A small binder against a DUF4304 protein, mutation by mutation

The surface this binder covered was a patchwork: an exposed strand with a helix nearby, a polar loop running into a second strand, and a stretch of short helices joined by a turn. It belonged to a DUF4304 domain-containing protein from Bacillaceae.

Here is the target sequence: MLLKGVFMDIKEFKKFVDEVLLANGMKKRRSNYYFDNEDIISVLGLQKTSYTNGYYLNLSYVIKDLNTKEISNYTNGNIRLSFKFKYNRKLTDLIEIHNVEKELLIEQFDKNINKYILSIKSISDLQKLLKKEPELLFHTTLETKKFLDID

And here is the starting design, an 82-residue minibinder: PKLDVIIEHDEKGNSAVARIYVPEKGLRYVIKVDKGLDADGGPFSQIDIFLEGNLLKWQAVNTDDKAEDVVKAAVEEVRAMV

The two are predicted to dock like this:
């Protein structure tokens, strides 16, 4: 089946996101998706823009040993990032659903899920990620940097 | 402890910054508030709290309040920290 030229409305997009994340082993609780593993819980949620039918996919890493008291959603955690999408020759964290073909979203979600969720299970995985992508340190709490032995 | 607070915000109430100085401890905090929408279009505010340029914590609250009012409430959270 050809998916070229296929665009989704808001309801279809939310269903697509739900199906893709659940198929990859995440569990949904209210409006957030959780990948609970070894040392790390990954929490992913949608954020809508005020101006368009645009969405961000916001990810928070929750380190279990640091978060014994607080229940997290994507708006709280130890390290934050947004999924990055490459379209229109640019890398962006914003999905304007009327401007992005479903075929491209399938590919881009797969890349982000594998890289930032399925591959991140332990403290060691986080340390490697932060070494490889040091810009994430600006979105890492001070307590987390100390815990991970990163200055 | 005493806090010296300066708040700046945009005219539309969509963003605000509080710069906090704690004279007794020589510490500087910054609180940034930016308004956004959740997945269902409901209003929320993102709150980032920095200590000496380092991100201390971040959170969001479901509210339609102007960013200036959200940041004023967050200043009280910093007061509890010091």

Nothing here was measured: the structures were computed, and every effect on binding was a call based on how a prediction rated the interface.

At the start, the binder's L37 paired its backbone with target K48, while binder D40 and D48 formed salt bridges with target K14 and R80. Binder N54 and L55 lay against the stretch around target L142, and binder W58 and A60 met the loop around target T75. A script chose the mutations, and each variant was built on and compared with the best design so far, which I'll call the reference.

We begin with F44H, which seemed not to matter for predicted binding. The phenylalanine, on the binder's fourth strand, had rested against target Q47. The smaller, more polar histidine only grazed target Y74 and T75. Apparently that contact with Q47 was dispensable, and the starting design stayed the reference.

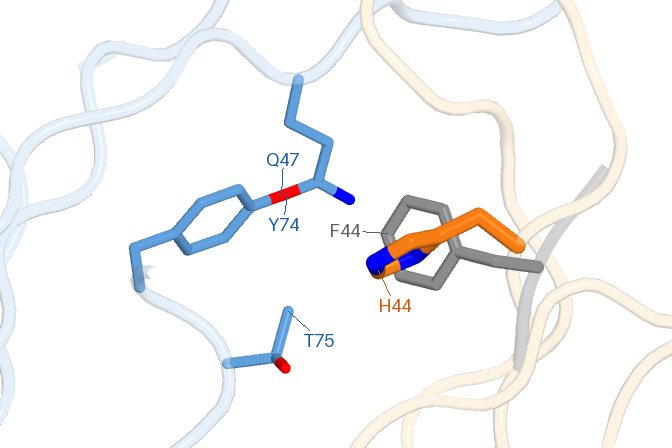
F44H near target Q47, Y74 and T75, with the old side chain in gray, the new one in orange and the target's residues in blue. In every panel, a dashed line is a polar contact in that particular model; only those that persist from model to model count as bonds in the text.

For L37I, the computed verdict was an impaired binder. On the binder's third strand, leucine had hydrogen-bonded backbone to backbone with target K48 and leaned on K48 and S50. With isoleucine, the binder could not be placed reliably. Isoleucine branches closer to the backbone, so I would infer that shape mattered here, beyond simply being hydrophobic.

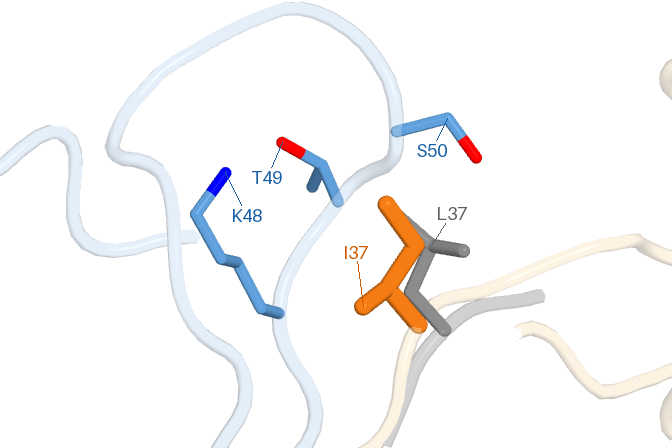
L37I beside target K48, T49 and S50.

The takeaway for D38I/D48W was that predicted binding deteriorated sharply. Binder D38 had only brushed target L46 and K48, whereas binder D48 had held the salt bridge to target R80. Both acids became hydrophobic, and no trustworthy pose emerged. The lost bridge was a natural suspect, though this pair could not separate the two mutations.

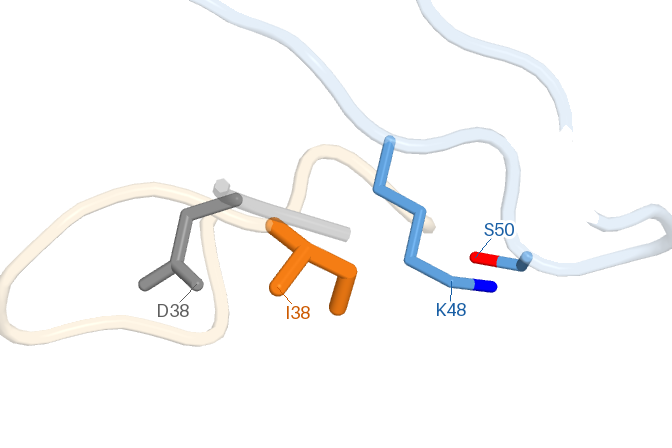
D38I with target K48 and S50.

According to the prediction, N54V made the binder worse at holding the target. The asparagine, on the binder's fifth strand, had sat against target L142. Valine might seem a good partner for a leucine, yet the binder's placement became uncertain. The contacts did not explain why.

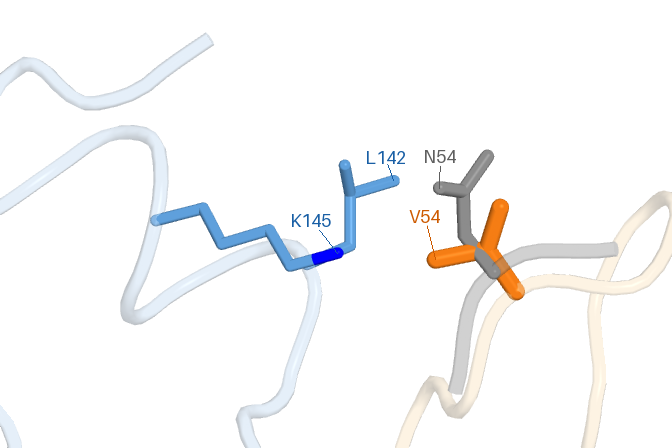
N54V next to target L142 and K145.

D48F was likely a far poorer binder than the reference. Phenylalanine could not reproduce the aspartate's salt bridge with target R80, and the model found no convincing complex. Changing this position alone was therefore enough for a large predicted loss. With both aromatic replacements faring badly, the arginine seemed to call for a compact, negatively charged partner.

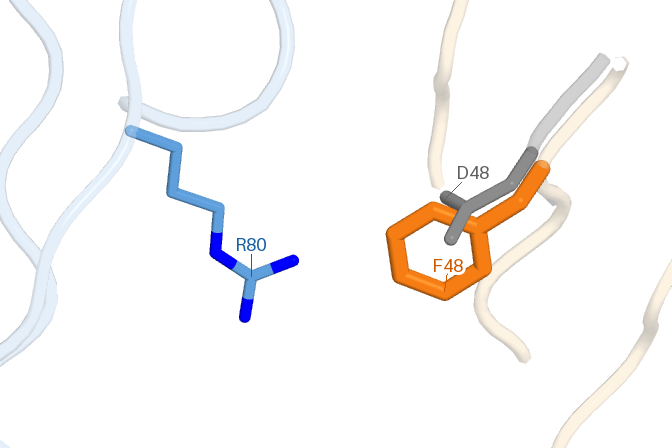
D48F and target R80.

With Q46N, the binder was expected to grip the target about the same. The glutamine, on its fourth strand, had skimmed target R80, and the shorter asparagine skimmed target Q47. Trading one marginal contact for another apparently changed little, and the glutamine stayed.

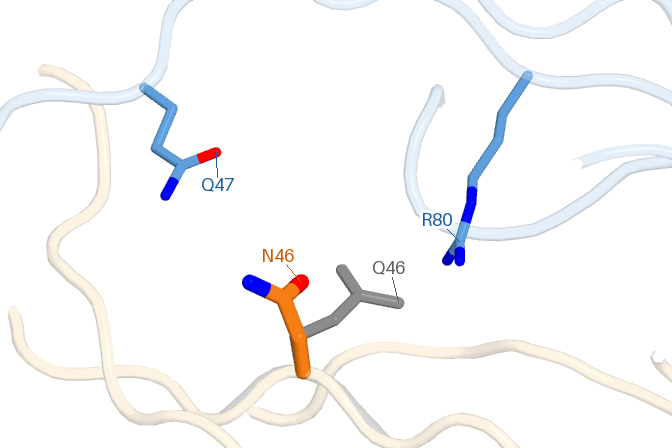
Q46N with target Q47 and R80.

N14H/F44P seemed to hurt predicted binding badly. Binder N14, in a loop, had made only glancing contact with target Y51, and binder F44 had rested on target Q47. Afterwards there was no dependable pose. Since histidine had been tolerated at 44, I would suspect the proline, which lacks a backbone NH and can disrupt a strand, but N14H was never tested separately.

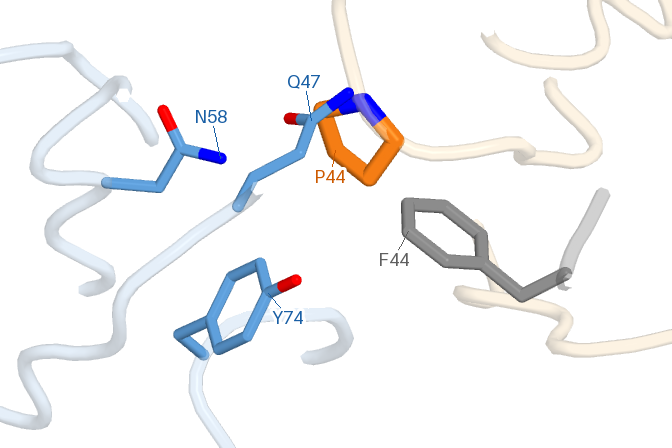
F44P, with the variant laid onto the earlier design's pose, near target Q47, N58 and Y74.

The computed verdict on L55F was a severely impaired binder. This leucine, on the binder's fifth strand, had nestled against target H139 and T141 while its backbone hydrogen-bonded with target L142. Phenylalanine left the docking unresolved. A broad, rigid ring may have been a poor fit where the backbone had to come so close.

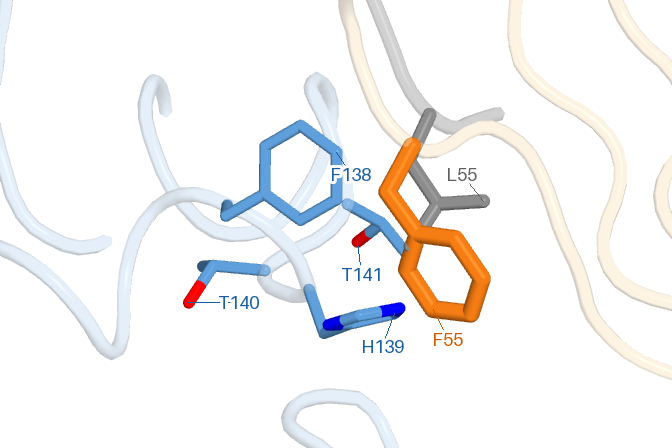
L55F among target F138, H139, T140 and T141.

For Q59N/A60M, the takeaway was that predicted binding deteriorated. Binder Q59 had scarcely reached target T75, and the asparagine made a hydrogen bond to target N76. At binder position 60, methionine kept alanine's contact with T75 and added a hydrogen bond to it through the backbone. Across the interface, however, the side chain of binder L37 came away from target K48. Perhaps the local gains shifted the binder at a cost elsewhere, so new hydrogen bonds were no guarantee.

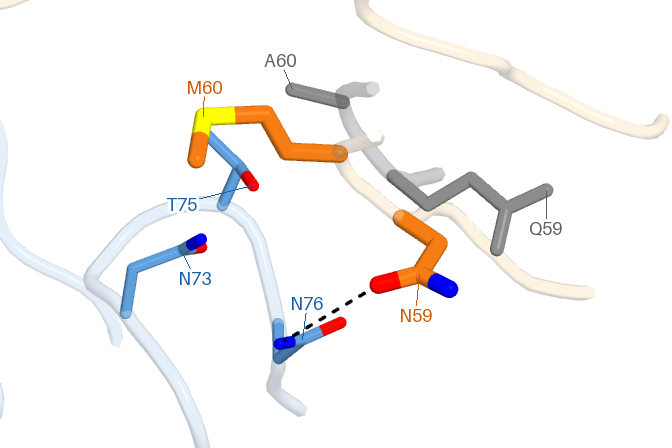
Q59N/A60M beside target N73, T75 and N76.

According to the prediction, D38Q/L55A made the binder much worse at holding the target. Glutamine removed a charge that had lightly touched target L46 and K48. Alanine removed most of the side chain that had lain against target H139 and T141. No reliable arrangement was found. Losing the leucine's fit was a plausible cause, although D38Q may have contributed.

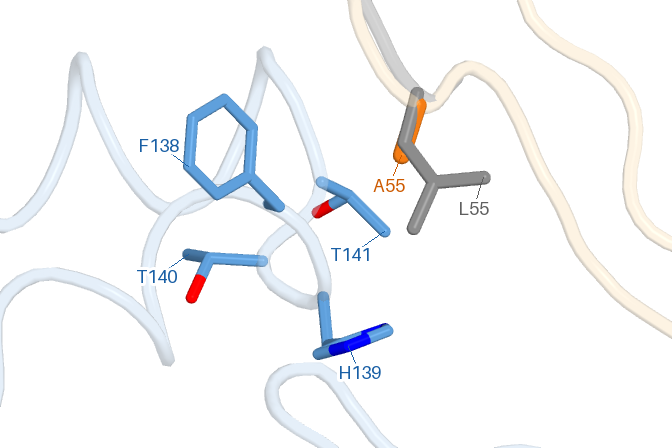
L55A with target F138, H139, T140 and T141.

W58S was likely a much poorer binder than the reference. The tryptophan, on the binder's fifth strand, had spread across target T75, N76, G77, I79, R80 and T141, bridging separate parts of the site. Serine was far too small to cover that surface, which probably explains why the model could no longer seat the binder with confidence.

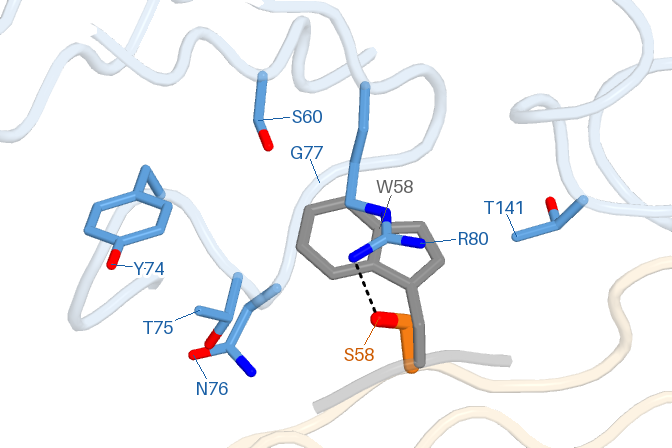
W58S with target residues including T75, N76, G77, R80 and T141.

With W58F, the binder was predicted to grip the target better. Phenylalanine kept all of tryptophan's partners and also reached target N78, while binder L55 gained contact with target T140. My reading is that the smaller ring still covered the patch and let the surfaces settle together more closely. This variant became the reference.

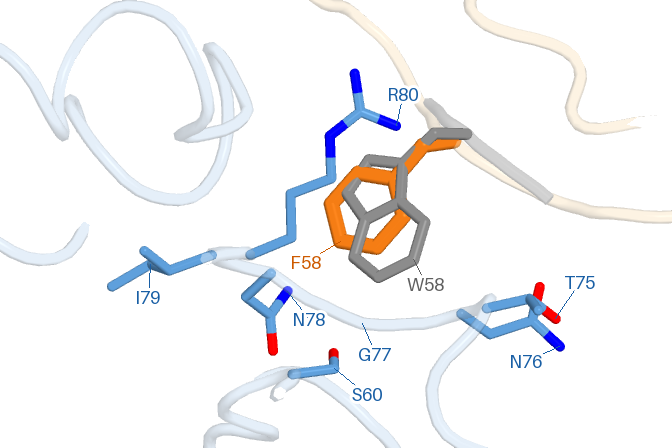
W58F with target residues including T75, G77, N78, I79 and R80.

Q59Y/A60S seemed to help predicted binding. Binder Q59 had only grazed target T75 and N76, whereas the tyrosine formed a backbone-to-backbone hydrogen bond with T75. The serine kept alanine's contact with T75 and hydrogen-bonded to it as well. Tyrosine generally suits a strand, and a small hydroxyl suits a polar loop, so either could have helped. Both were carried into the new reference.

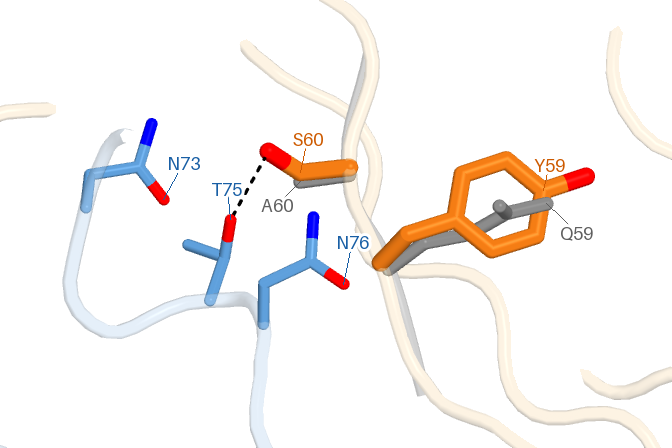
Q59Y/A60S beside target N73, T75 and N76.

For G36K, the computed verdict was an improved binder. Glycine, on the binder's third strand, had hardly met target Q47, and lysine supplied a long side chain to lie against it. Binder F44 meanwhile moved its contact from target Q47 to T75. No new salt bridge appeared, so the benefit may have come from added contact or a less flexible strand. The reference now carried G36K too.

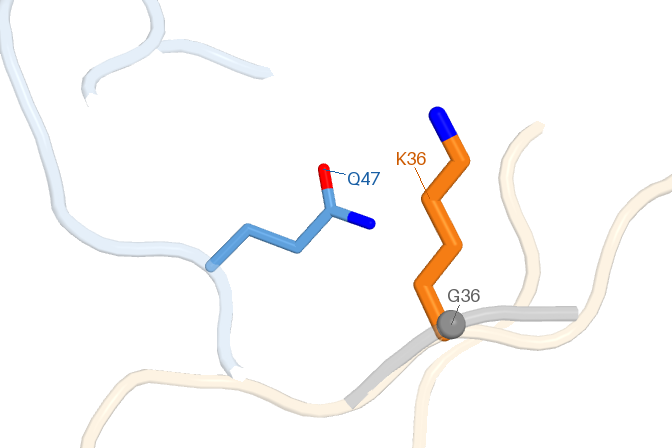
G36K and target Q47.

The takeaway for L55S/S60N was a steep fall in predicted binding. Serine at binder position 55 kept the backbone bond with target L142 and hydrogen-bonded to the backbone of target F138, but gave up leucine's fit against H139, T140 and T141. Asparagine at 60 hydrogen-bonded to target N73 and T75, though it lost the serine's snug contact with T75.

Elsewhere, binder Q46 lost a hydrogen bond it had by then acquired to the backbone of target T75, binder L56 left target L142, and binder F58 left target N76. The new polar bonds apparently could not make up for the looser interface, though neither mutation could be singled out.

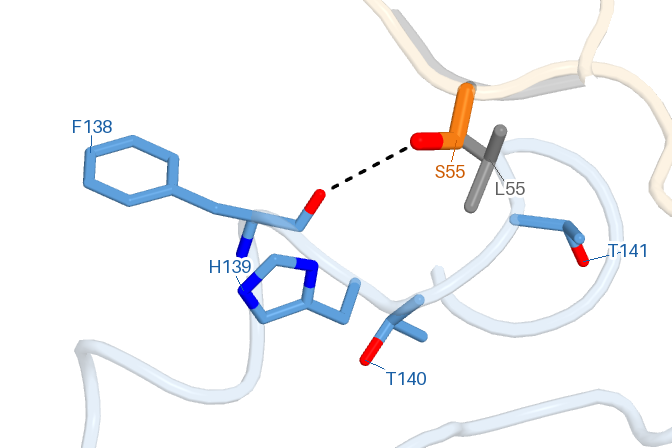
L55S among target F138, H139, T140 and T141.

According to the prediction, Q46E/K57A made the binder worse at holding the target. Glutamate exchanged the glutamine's hydrogen bond to the backbone of target T75 for a salt bridge with target R80. At binder position 57, lysine and alanine alike only brushed target T141. Since binder D48 already served R80, another acid may have added little, but the lost lysine could also have mattered.

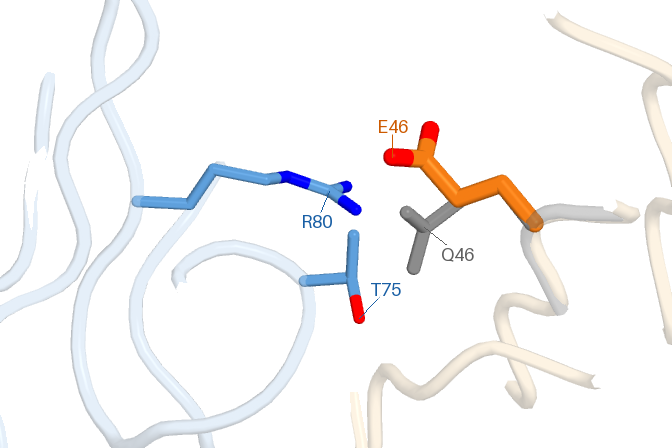
Q46E with target T75 and R80.

F58M was likely a poorer binder than the reference. Methionine still lay against target G77, N78, I79 and R80, but lost the ring's contacts with T75, N76 and T141. Taken with the serine and tryptophan results, this suggested that the patch preferred a flat aromatic face of moderate size.

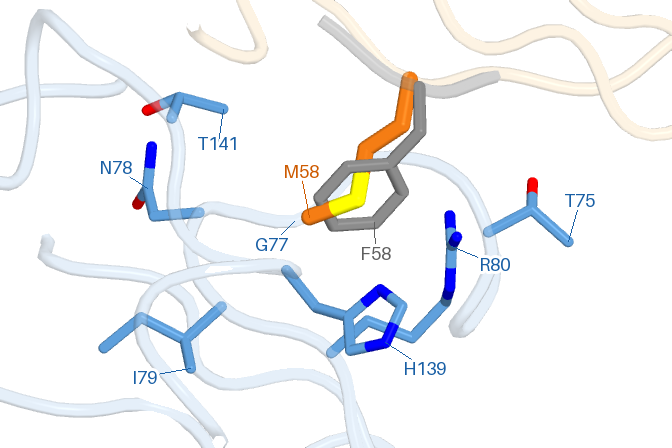
F58M with target residues including T75, G77, N78, I79, R80 and T141.

With F50I, the binder was expected to grip the target about the same. Neither side chain at this fourth-strand position made steady contact with the target, so the exchange presumably left the interface alone. The reference kept its phenylalanine.

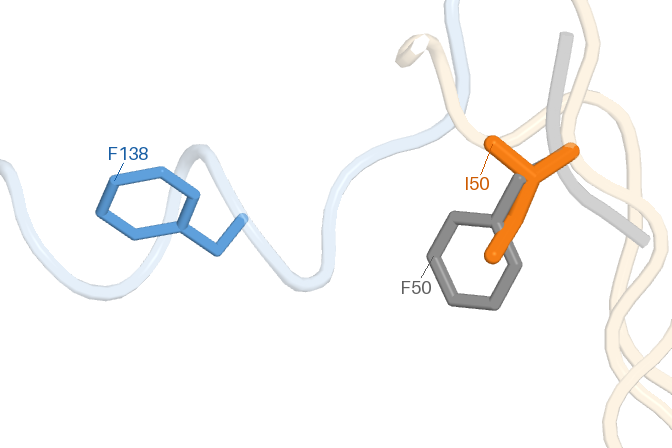
F50I and target F138.

The best design overall was therefore G36K/W58F/Q59Y/A60S. Its predicted binding was far better than that of the start, and its interface was modelled with confidence.

Here is its sequence: PKLDVIIEHDEKGNSAVARIYVPEKGLRYVIKVDKKLDADGGPFSQIDIFLEGNLLKFYSVNTDDKAEDVVKAAVEEVRAMV

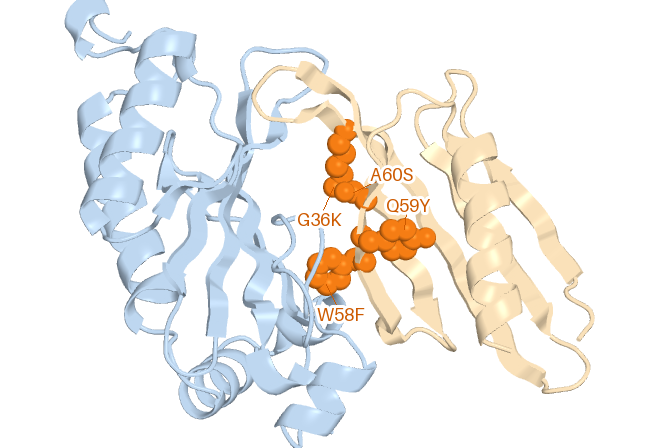
The whole final complex, with the target in pale blue, the binder in pale orange and the side chains that differ from the start as orange spheres.

So what did this target want? The predictions favored phenylalanine at binder position 58, spanning target T75 through R80 and reaching T141. They favored leucine at 55, against target H139 to T141, and aspartate at 48, opposite target R80. Along the target's exposed strand they preferred leucine at binder position 37, paired with K48, and lysine at 36, lying on Q47. Near target T75 they favored tyrosine at 59 and serine at 60, as a pair. Binder N54 was worth keeping, while the contacts of binder A39 and D40 with target K14 persisted but were never tested.

The predictions argued against aromatics at binder positions 48 and 55, isoleucine at 37, valine at 54, and small or flexible side chains at 58. With less certainty, they also discouraged shrinking 55, enlarging 60 or putting proline at 44. Conservative changes at 44, 46 and 50 were tolerated when tried. Above all, they favored keeping a close fit across the site over adding polar bonds at its expense.